# Editing a nanobody against dynein light chain

The target is dynein light chain from Sphaeropleales: MASGVELRKAVIKNADMSEEMQADAVDCATQALEKYNIEKDIAAYIKKEFDKKYNPTWHCIVGRNFGSYVTHETKHFIYFYLGQVAILLFKSG

The starting nanobody, numbered sequentially, is: QVQLVESGGGLVQTGGSLRLSCAASGRTFILTRMGWFRQAPGKEREFVSSISGFDGRTFYANSVKGRFTISRDNAKNTVYLQMNSLKAEDTAVYYCAAQDLYSYSGLGPEDFPYWGQGTQVTVSS

Predicted starting complex, target first:
Amino acid sequence: MASGVELRKAVIKNADMSEEMQADAVDCATQALEKYNIEKDIAAYIKKEFDKKYNPTWHCIVGRNFGSYVTHETKHFIYFYLGQVAILLFKSG
Amino acid sequence: QVQLVESGGGLVQTGGSLRLSCAASGRTFILTRMGWFRQAPGKEREFVSSISGFDGRTFYANSVKGRFTISRDNAKNTVYLQMNSLKAEDTAVYYCAAQDLYSYSGLGPEDFPYWGQGTQVTVSS
């Protein structure tokens, strides 16, 4: 493993999403964090991958400290931490 | 509540090929990554290869790159390891392993909560 790669564990804070899709979100975010260091690039990766697998239109926010208020499609919302990074992923639109 | 069962091990000559299979059953929908580890006599269990359940992204240990190919049949919850150009150093017990959405993201054996019982691969001259 490359130096500086930190072991990360997902902590699901709020989810309206099937467990299978939640597993995909965690897997996808883990890969994004292994590949990118900049939050906007991480978010872009996750959003694009979910658009591919689960159809548009997904939105993703990655950061450490943010407020949010969104409208999402039923069963298409997850908010979780992966390590120290918060990830909001939902489908709307 | 996830069970992993390996098959396909055996005796093969140097330069030969084998295909290992790992069938997952139980609560497979929570799994994130599946992969293979191996353990030669007197050595620690080492990472061989993994594949993502989400997009099929693969990783390989340097010692097997170009010779081994991991693949997945999502419909069968089965992961395969195609091993080509086998060498004596590939002799080991091969274990299927899996992570779930609650697992740490590392590729060490401590980061995989689910294990099969192993299948022996022996490469002879």

Every structure and effect described here comes from computation, not measurement.

## CDR2 and CDR3 contacts

Does G53V+F54V+L107V+D111S undermine the binding of the parent, the best design so far? Yes, severely, by prediction. The mutant cannot be placed reliably. It gives up Phe54, a CDR2 ring lying against target Asp24, Asp27, Cys28, Glu49, Phe50 and Lys53, but no single edit can be blamed.

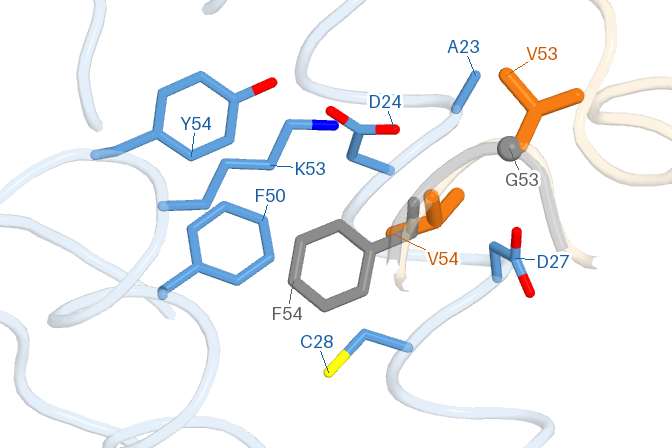
F54V and G53V overlaid on the parent's pose near target Asp24, Asp27 and Phe50, with old side chains gray, new ones orange and target residues blue. The close-ups each come from a single predicted structure, whose polar contacts are dashed; the text counts only contacts that most of the models share.

Would the nanobody bind better or worse after D55A+S105T? Better, the prediction says, and this mutant becomes the parent. Ala55 forfeits a hydrogen bond to target Gln31 but removes a negative charge near target Glu49, plausibly easing repulsion. In CDR3, Thr105 keeps serine's hydrogen bonds to the target's Arg8 backbone and adds packing against Arg8 and Thr30.

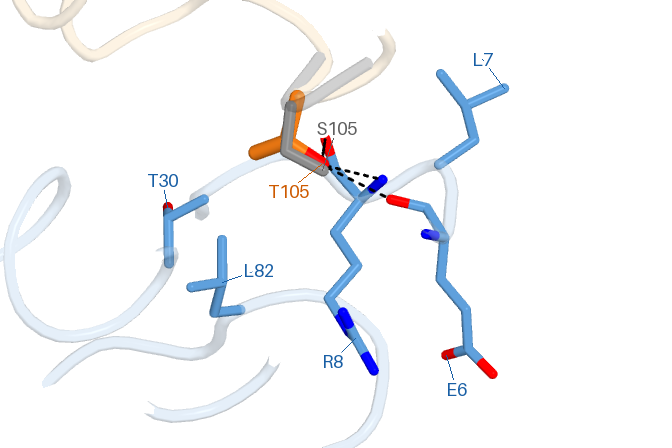
S105T beside target Arg8 and Thr30.

Is T32G+Y104K+G106D a stronger binder than the parent, or a weaker one? Much weaker in the model, with no dependable pose. Thr32 in CDR1 had rested on target Ala23 and Asp27, and Tyr104 on target Leu7 and Lys9. Glycine offers no side chain, and lysine may be repelled by that basic target loop.

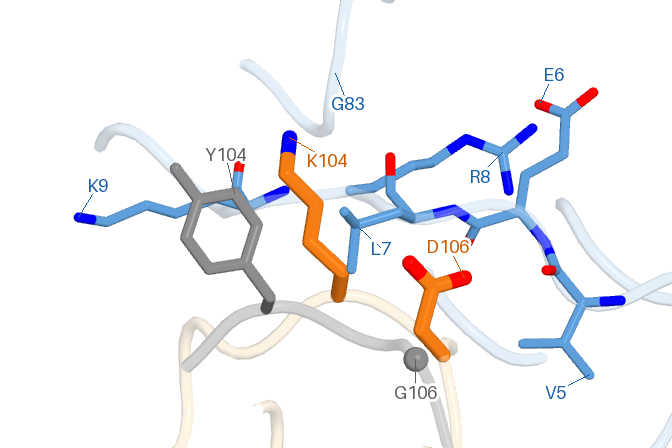
Y104K and G106D overlaid on the parent's pose near target Leu7, Arg8 and Lys9.

## The acidic helix

Would I30Y+Y102T be worth keeping? No, predicted binding falls steeply. Tyr30 meets target Glu19 as isoleucine did, but the short Thr102 loses tyrosine's hydrogen bond to it. Binder Arg33 also loses its salt bridge to target Glu34, and Leu101 leaves target Val26, suggesting a wider disturbance.

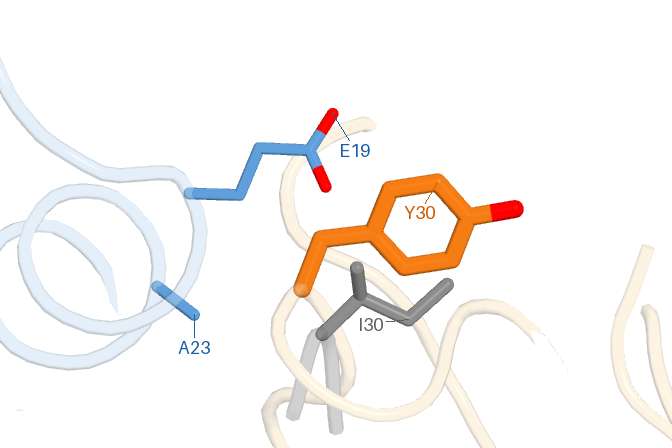
I30Y near target Glu19 and Ala23.

True or false: G53R+F54V+A55G+L107F would cost some binding. False; it gains predicted binding and becomes the parent. Arg53 keeps glycine's backbone hydrogen bond to target Asp27 and adds salt bridges to target Glu20 and Asp24. Matching this acidic helix probably outweighs the packing lost with the smaller Val54, though no edit is isolated. Gly55 and Phe107 scarcely engage the target.

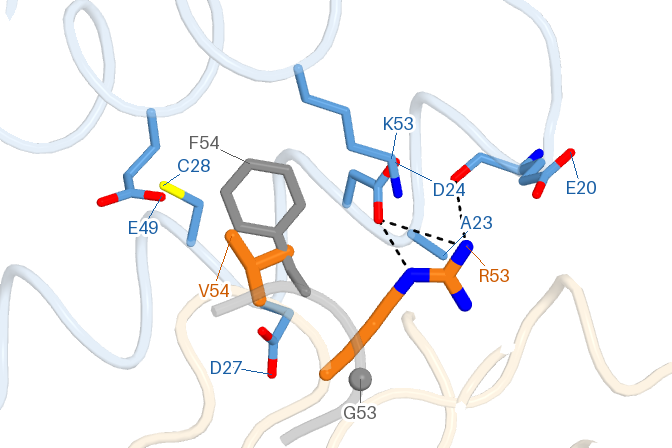
F54V and G53R near target Glu20, Asp24 and Asp27.

If I30W+R33K+V54L+T105S were built, would it beat the parent? Probably not; it is predicted to fall far short, and its placement is uncertain. Even conservative swaps carry risks: Lys33 may not reach target Glu34 as arginine does, and Ser105 lacks the methyl group that likely helps Thr105 pack against target Thr30.

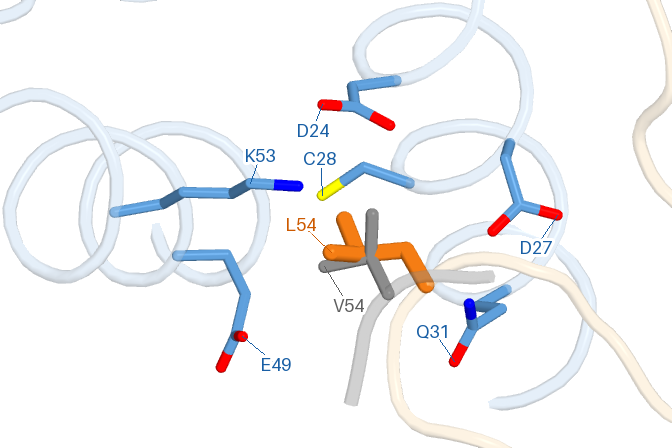
V54L near target Asp24, Asp27 and Glu49.

Does R27P+T32L+R53K+Y104H undermine what the parent does well? Yes, predicted binding collapses, and no convincing complex emerges. Proline cannot replace Arg27's salt bridge to target Glu19, and Leu32 may crowd the helix. Lys53 stays positive but lacks the broad guanidinium group that spans target Glu20 and Asp24.

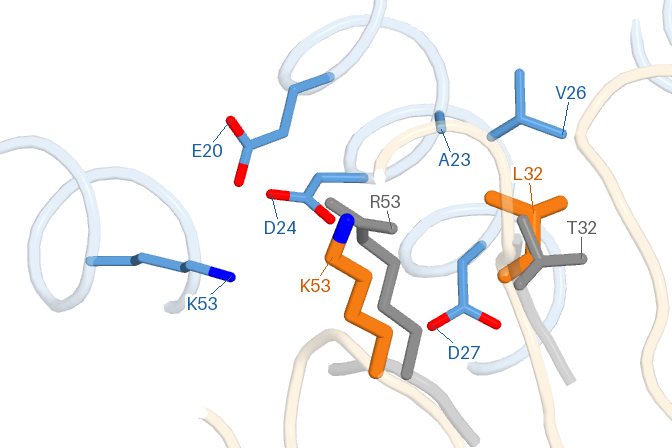
R53K and T32L near target Glu20, Ala23, Asp24 and Asp27.

Would binding be better or worse after F29S+Y102N? Neither; it is expected to be similar, so the parent stays. In CDR1, Ser29 replaces the ring's packing on target Glu19 with a hydrogen bond and still touches Glu20. Asn102 trades tyrosine's bond to target Glu19 for a backbone-mediated one with target Lys9. The exchanges may balance.

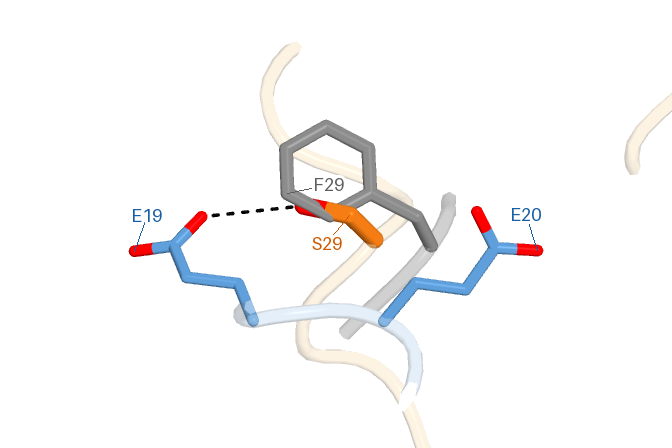
F29S beside target Glu19 and Glu20.

Which describes F29S+V54I+R57K, stronger than the parent or weaker? Stronger, as modelled, and it becomes the parent. Ser29 again bonds to target Glu19, though Tyr102 no longer does. Lys57 stays against target Gln31 but loses arginine's salt bridge to Glu34. Ile54 reaches target Cys28, Phe50 and Lys53 beyond valine's contacts, so fuller hydrophobic packing is a plausible source of the gain.

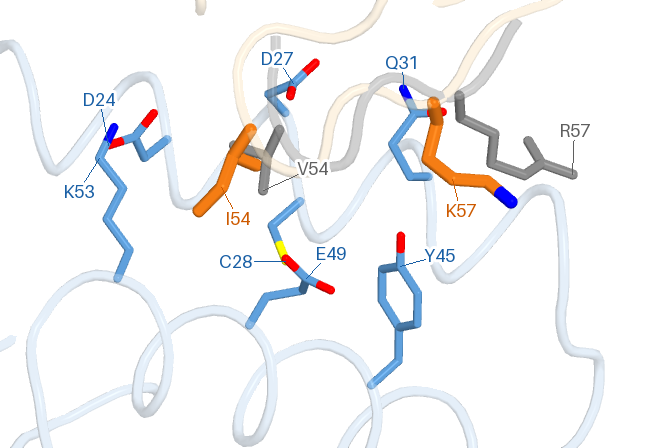
V54I and R57K near target Cys28, Gln31 and Lys53.

## Glu19 and the rim of the target site

If R27I+S29R+K57G+L101V were adopted, would binding benefit? No, it declines sharply in the prediction. Ile27 and Arg29 both disengage, giving up the salt bridge and hydrogen bond to target Glu19, so a positive charge nearby is evidently not enough. Val101 still meets target Ala23 and Val26, while Gly57 bonds to target Gln31 through its backbone.

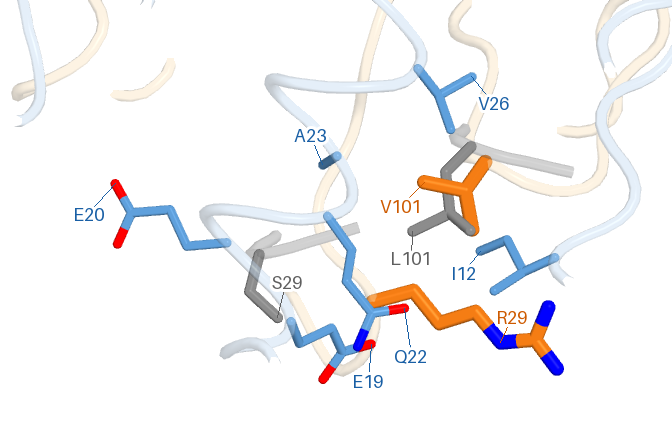
L101V and S29R near target Glu19, Glu20, Ala23 and Val26.

True or false: L31K+T32R+R33H+I54A would sacrifice binding. True, a large loss is predicted, with no trustworthy pose. His33 is shorter than arginine and mostly neutral, a poor partner for target Glu34. Ala54 offers little to target Cys28 and Phe50, and Arg32 may not fit where threonine sat.

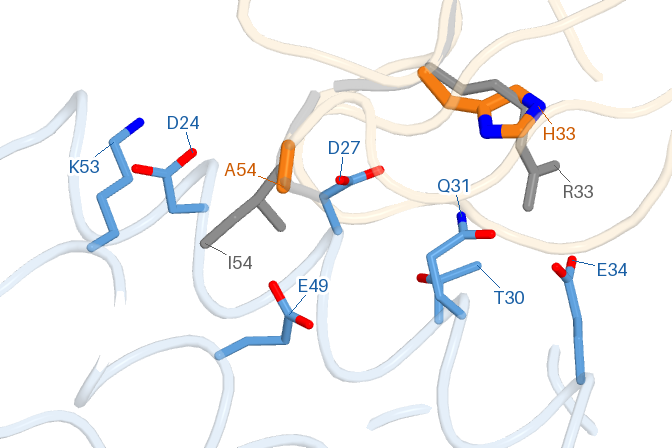
I54A and R33H overlaid on the parent's pose near target Asp27, Gln31 and Glu34.

Would R27N+Y104E outdo the parent? Probably not; its modelled binding is weaker. Neutral Asn27 only grazes target Glu19, losing the salt bridge. Glu104 might seem suited to target Arg8 and Lys9, yet it pairs with neither and gives up tyrosine's packing on Lys9.

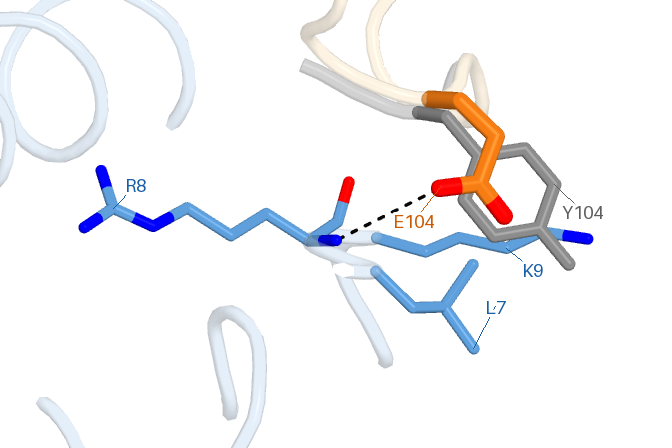
Y104E near target Leu7, Arg8 and Lys9.

Does S29Y+S103R weaken the parent's hold? Yes, greatly, according to the model. Tyr29 leans on target Glu19 without serine's hydrogen bond, although phenylalanine was tolerated here. Arg103 brings positive charge near target Arg8 and Lys9, which may explain why Tyr104 loses its packing and Thr105 its backbone bond to that loop.

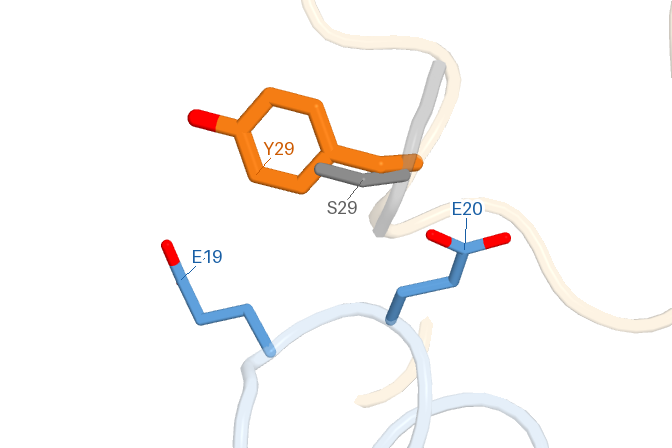
S29Y beside target Glu19 and Glu20.

Would L31W+T32N+I54N+T105Q bind better or worse? Far worse, the prediction indicates, and its position is unresolved. Asn54 puts a polar amide where isoleucine met target Cys28 and Phe50. Asn32 and Gln105 replace compact threonines that sat against target Ala23 and Thr30, respectively, and may fit those spaces poorly.

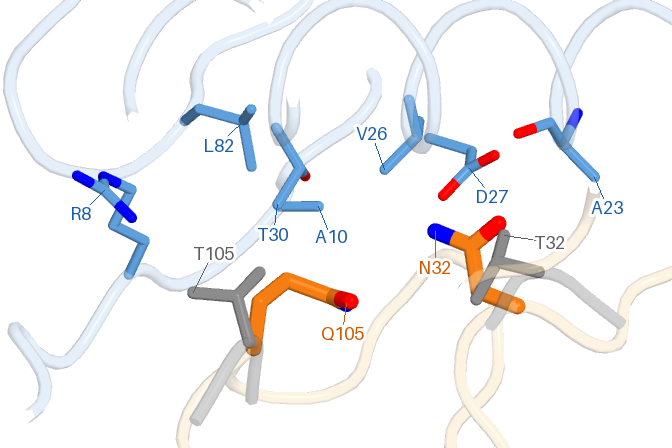
T105Q and T32N near target Arg8, Ala23, Asp27 and Thr30.

Is R27K+S29N the stronger binder, or is the parent? Neither; they are predicted to be equivalent, and the parent is retained. Lys27 preserves the salt bridge to target Glu19, suggesting that either positive residue serves. Asn29 still touches target Glu20, and losing serine's hydrogen bond carries no evident net cost.

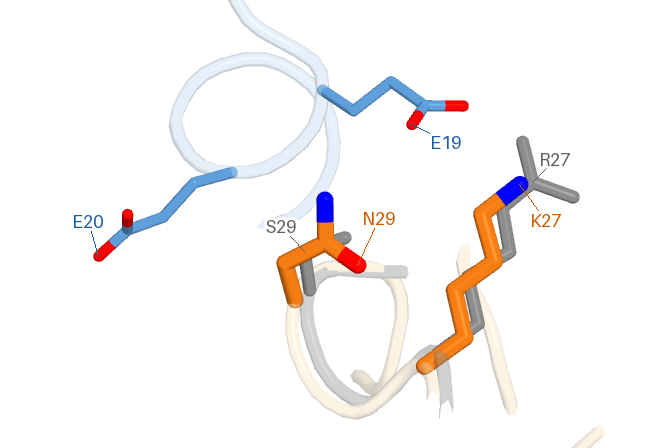
S29N and R27K beside target Glu19 and Glu20.

## The middle of the helix and its flanks

Would I54V+L101M be worth adopting? Not especially; computed binding barely changes, and the parent stands. Val54 withdraws from target Cys28, Phe50 and Lys53, while Met101 extends leucine's packing on target Ala23 and Val26 to Ile12 and Gln22. One hydrophobic patch may compensate for the other.

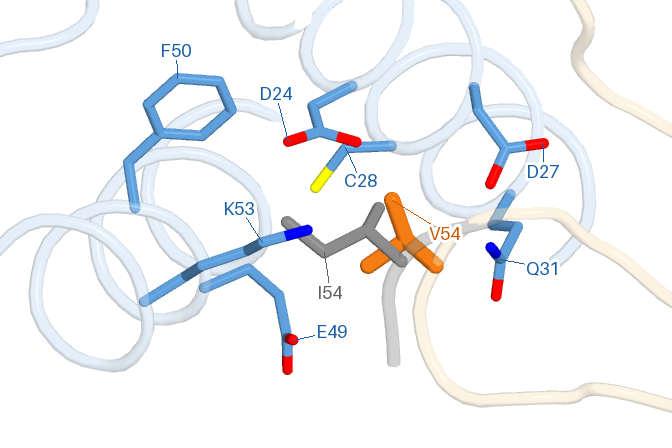
I54V near target Asp24, Asp27, Cys28 and Phe50.

True or false: R27K+R53H+F59A would cost binding. True, predicted binding drops. Lys27 again pairs with target Glu19, and Phe59 had only brushed the target. The likeliest cause is His53, which hydrogen-bonds to target Asp24 but loses arginine's salt bridges to Glu20 and Asp24.

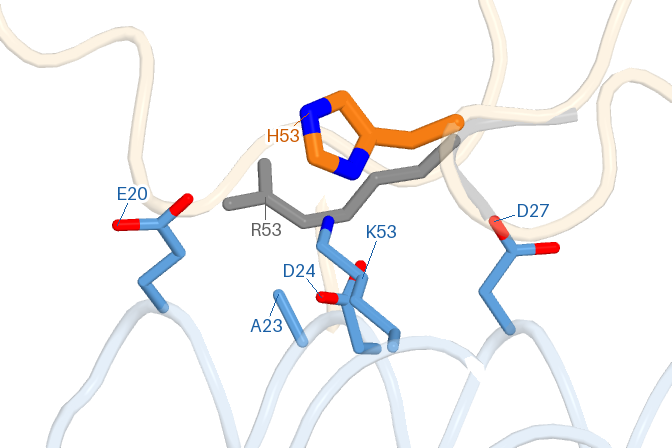
R53H near target Glu20, Asp24 and Asp27.

Assuming R27T+S29D+T32Q were made, would it beat the parent? Probably not; it is modelled as much weaker, with no reliable binding position. Thr27 removes the positive partner of target Glu19, and Asp29 adds negative charge beside target Glu19 and Glu20, presumably inviting repulsion. Gln32 may also be too long to sit against target Ala23.

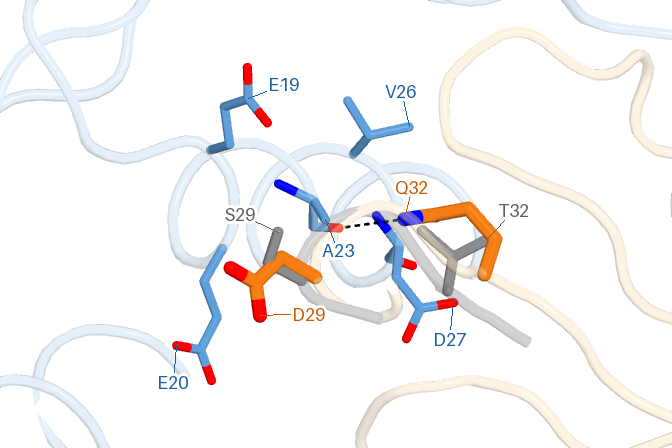
S29D and T32Q near target Glu19, Glu20, Ala23 and Asp27.

Does K57R+Y104R+T105F undermine the parent? Yes, it is expected to bind less well. Arg57 gains a salt bridge to target Glu34, but Arg33 loses its own. Arg104 lies against target Leu7 and Lys9, placing like charges together. Phe105 packs on target Thr30 and Glu34 but loses the backbone bond to Arg8, perhaps because its bulk shifts CDR3.

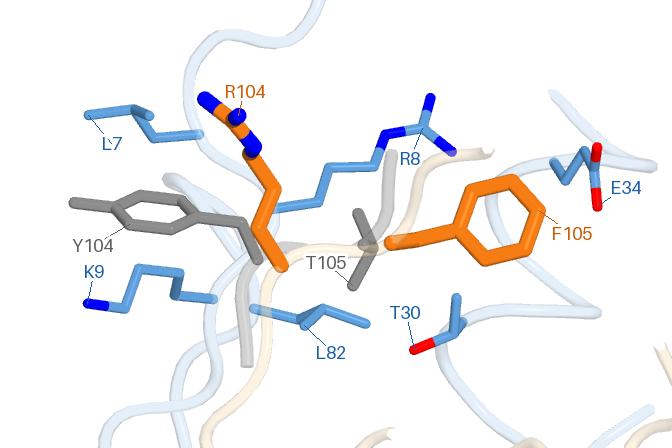
T105F and Y104R near target Arg8, Lys9, Thr30 and Glu34.

## What the target wants

The best design carries F29S+G53R+F54I+D55G+R57K+S105T+L107F and is predicted to bind far better than the start, with a confidently modelled interface: QVQLVESGGGLVQTGGSLRLSCAASGRTSILTRMGWFRQAPGKEREFVSSISRIGGKTFYANSVKGRFTISRDNAKNTVYLQMNSLKAEDTAVYYCAAQDLYSYTGFGPEDFPYWGQGTQVTVSS

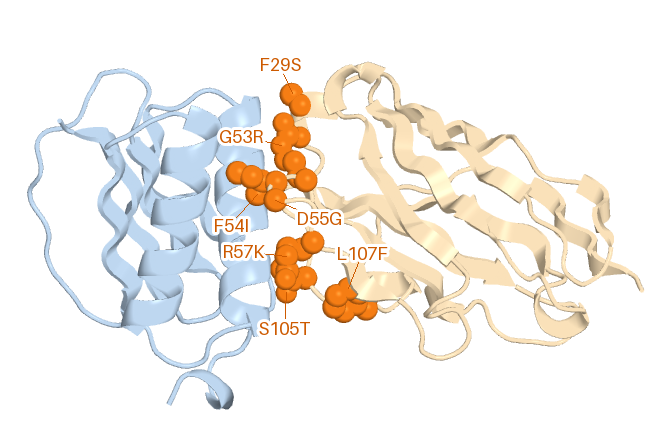
The final complex, target pale blue and binder pale orange, with side chains that differ from the start as orange spheres.

The predictions favor positive side chains placed along the target's acidic helix: arginine or lysine at binder position 27 for Glu19, Arg53 for Glu20 and Asp24, and Arg33 for Glu34. They favor hydrophobic packing from Ile54 against target Cys28 and Phe50, and from leucine or methionine at 101 against target Ala23 and Val26. Serine or asparagine suits position 29. In CDR3, Tyr104 covers target Lys9, while Thr105 bonds to the target's Arg8 backbone and packs on Thr30.

They disfavor acidic binder residues at 29 and 55, positive ones facing target Arg8 and Lys9, and replacing Thr32 or Tyr104, which happens only in weaker mutants. Because the edits always come in groups, these preferences remain inferences.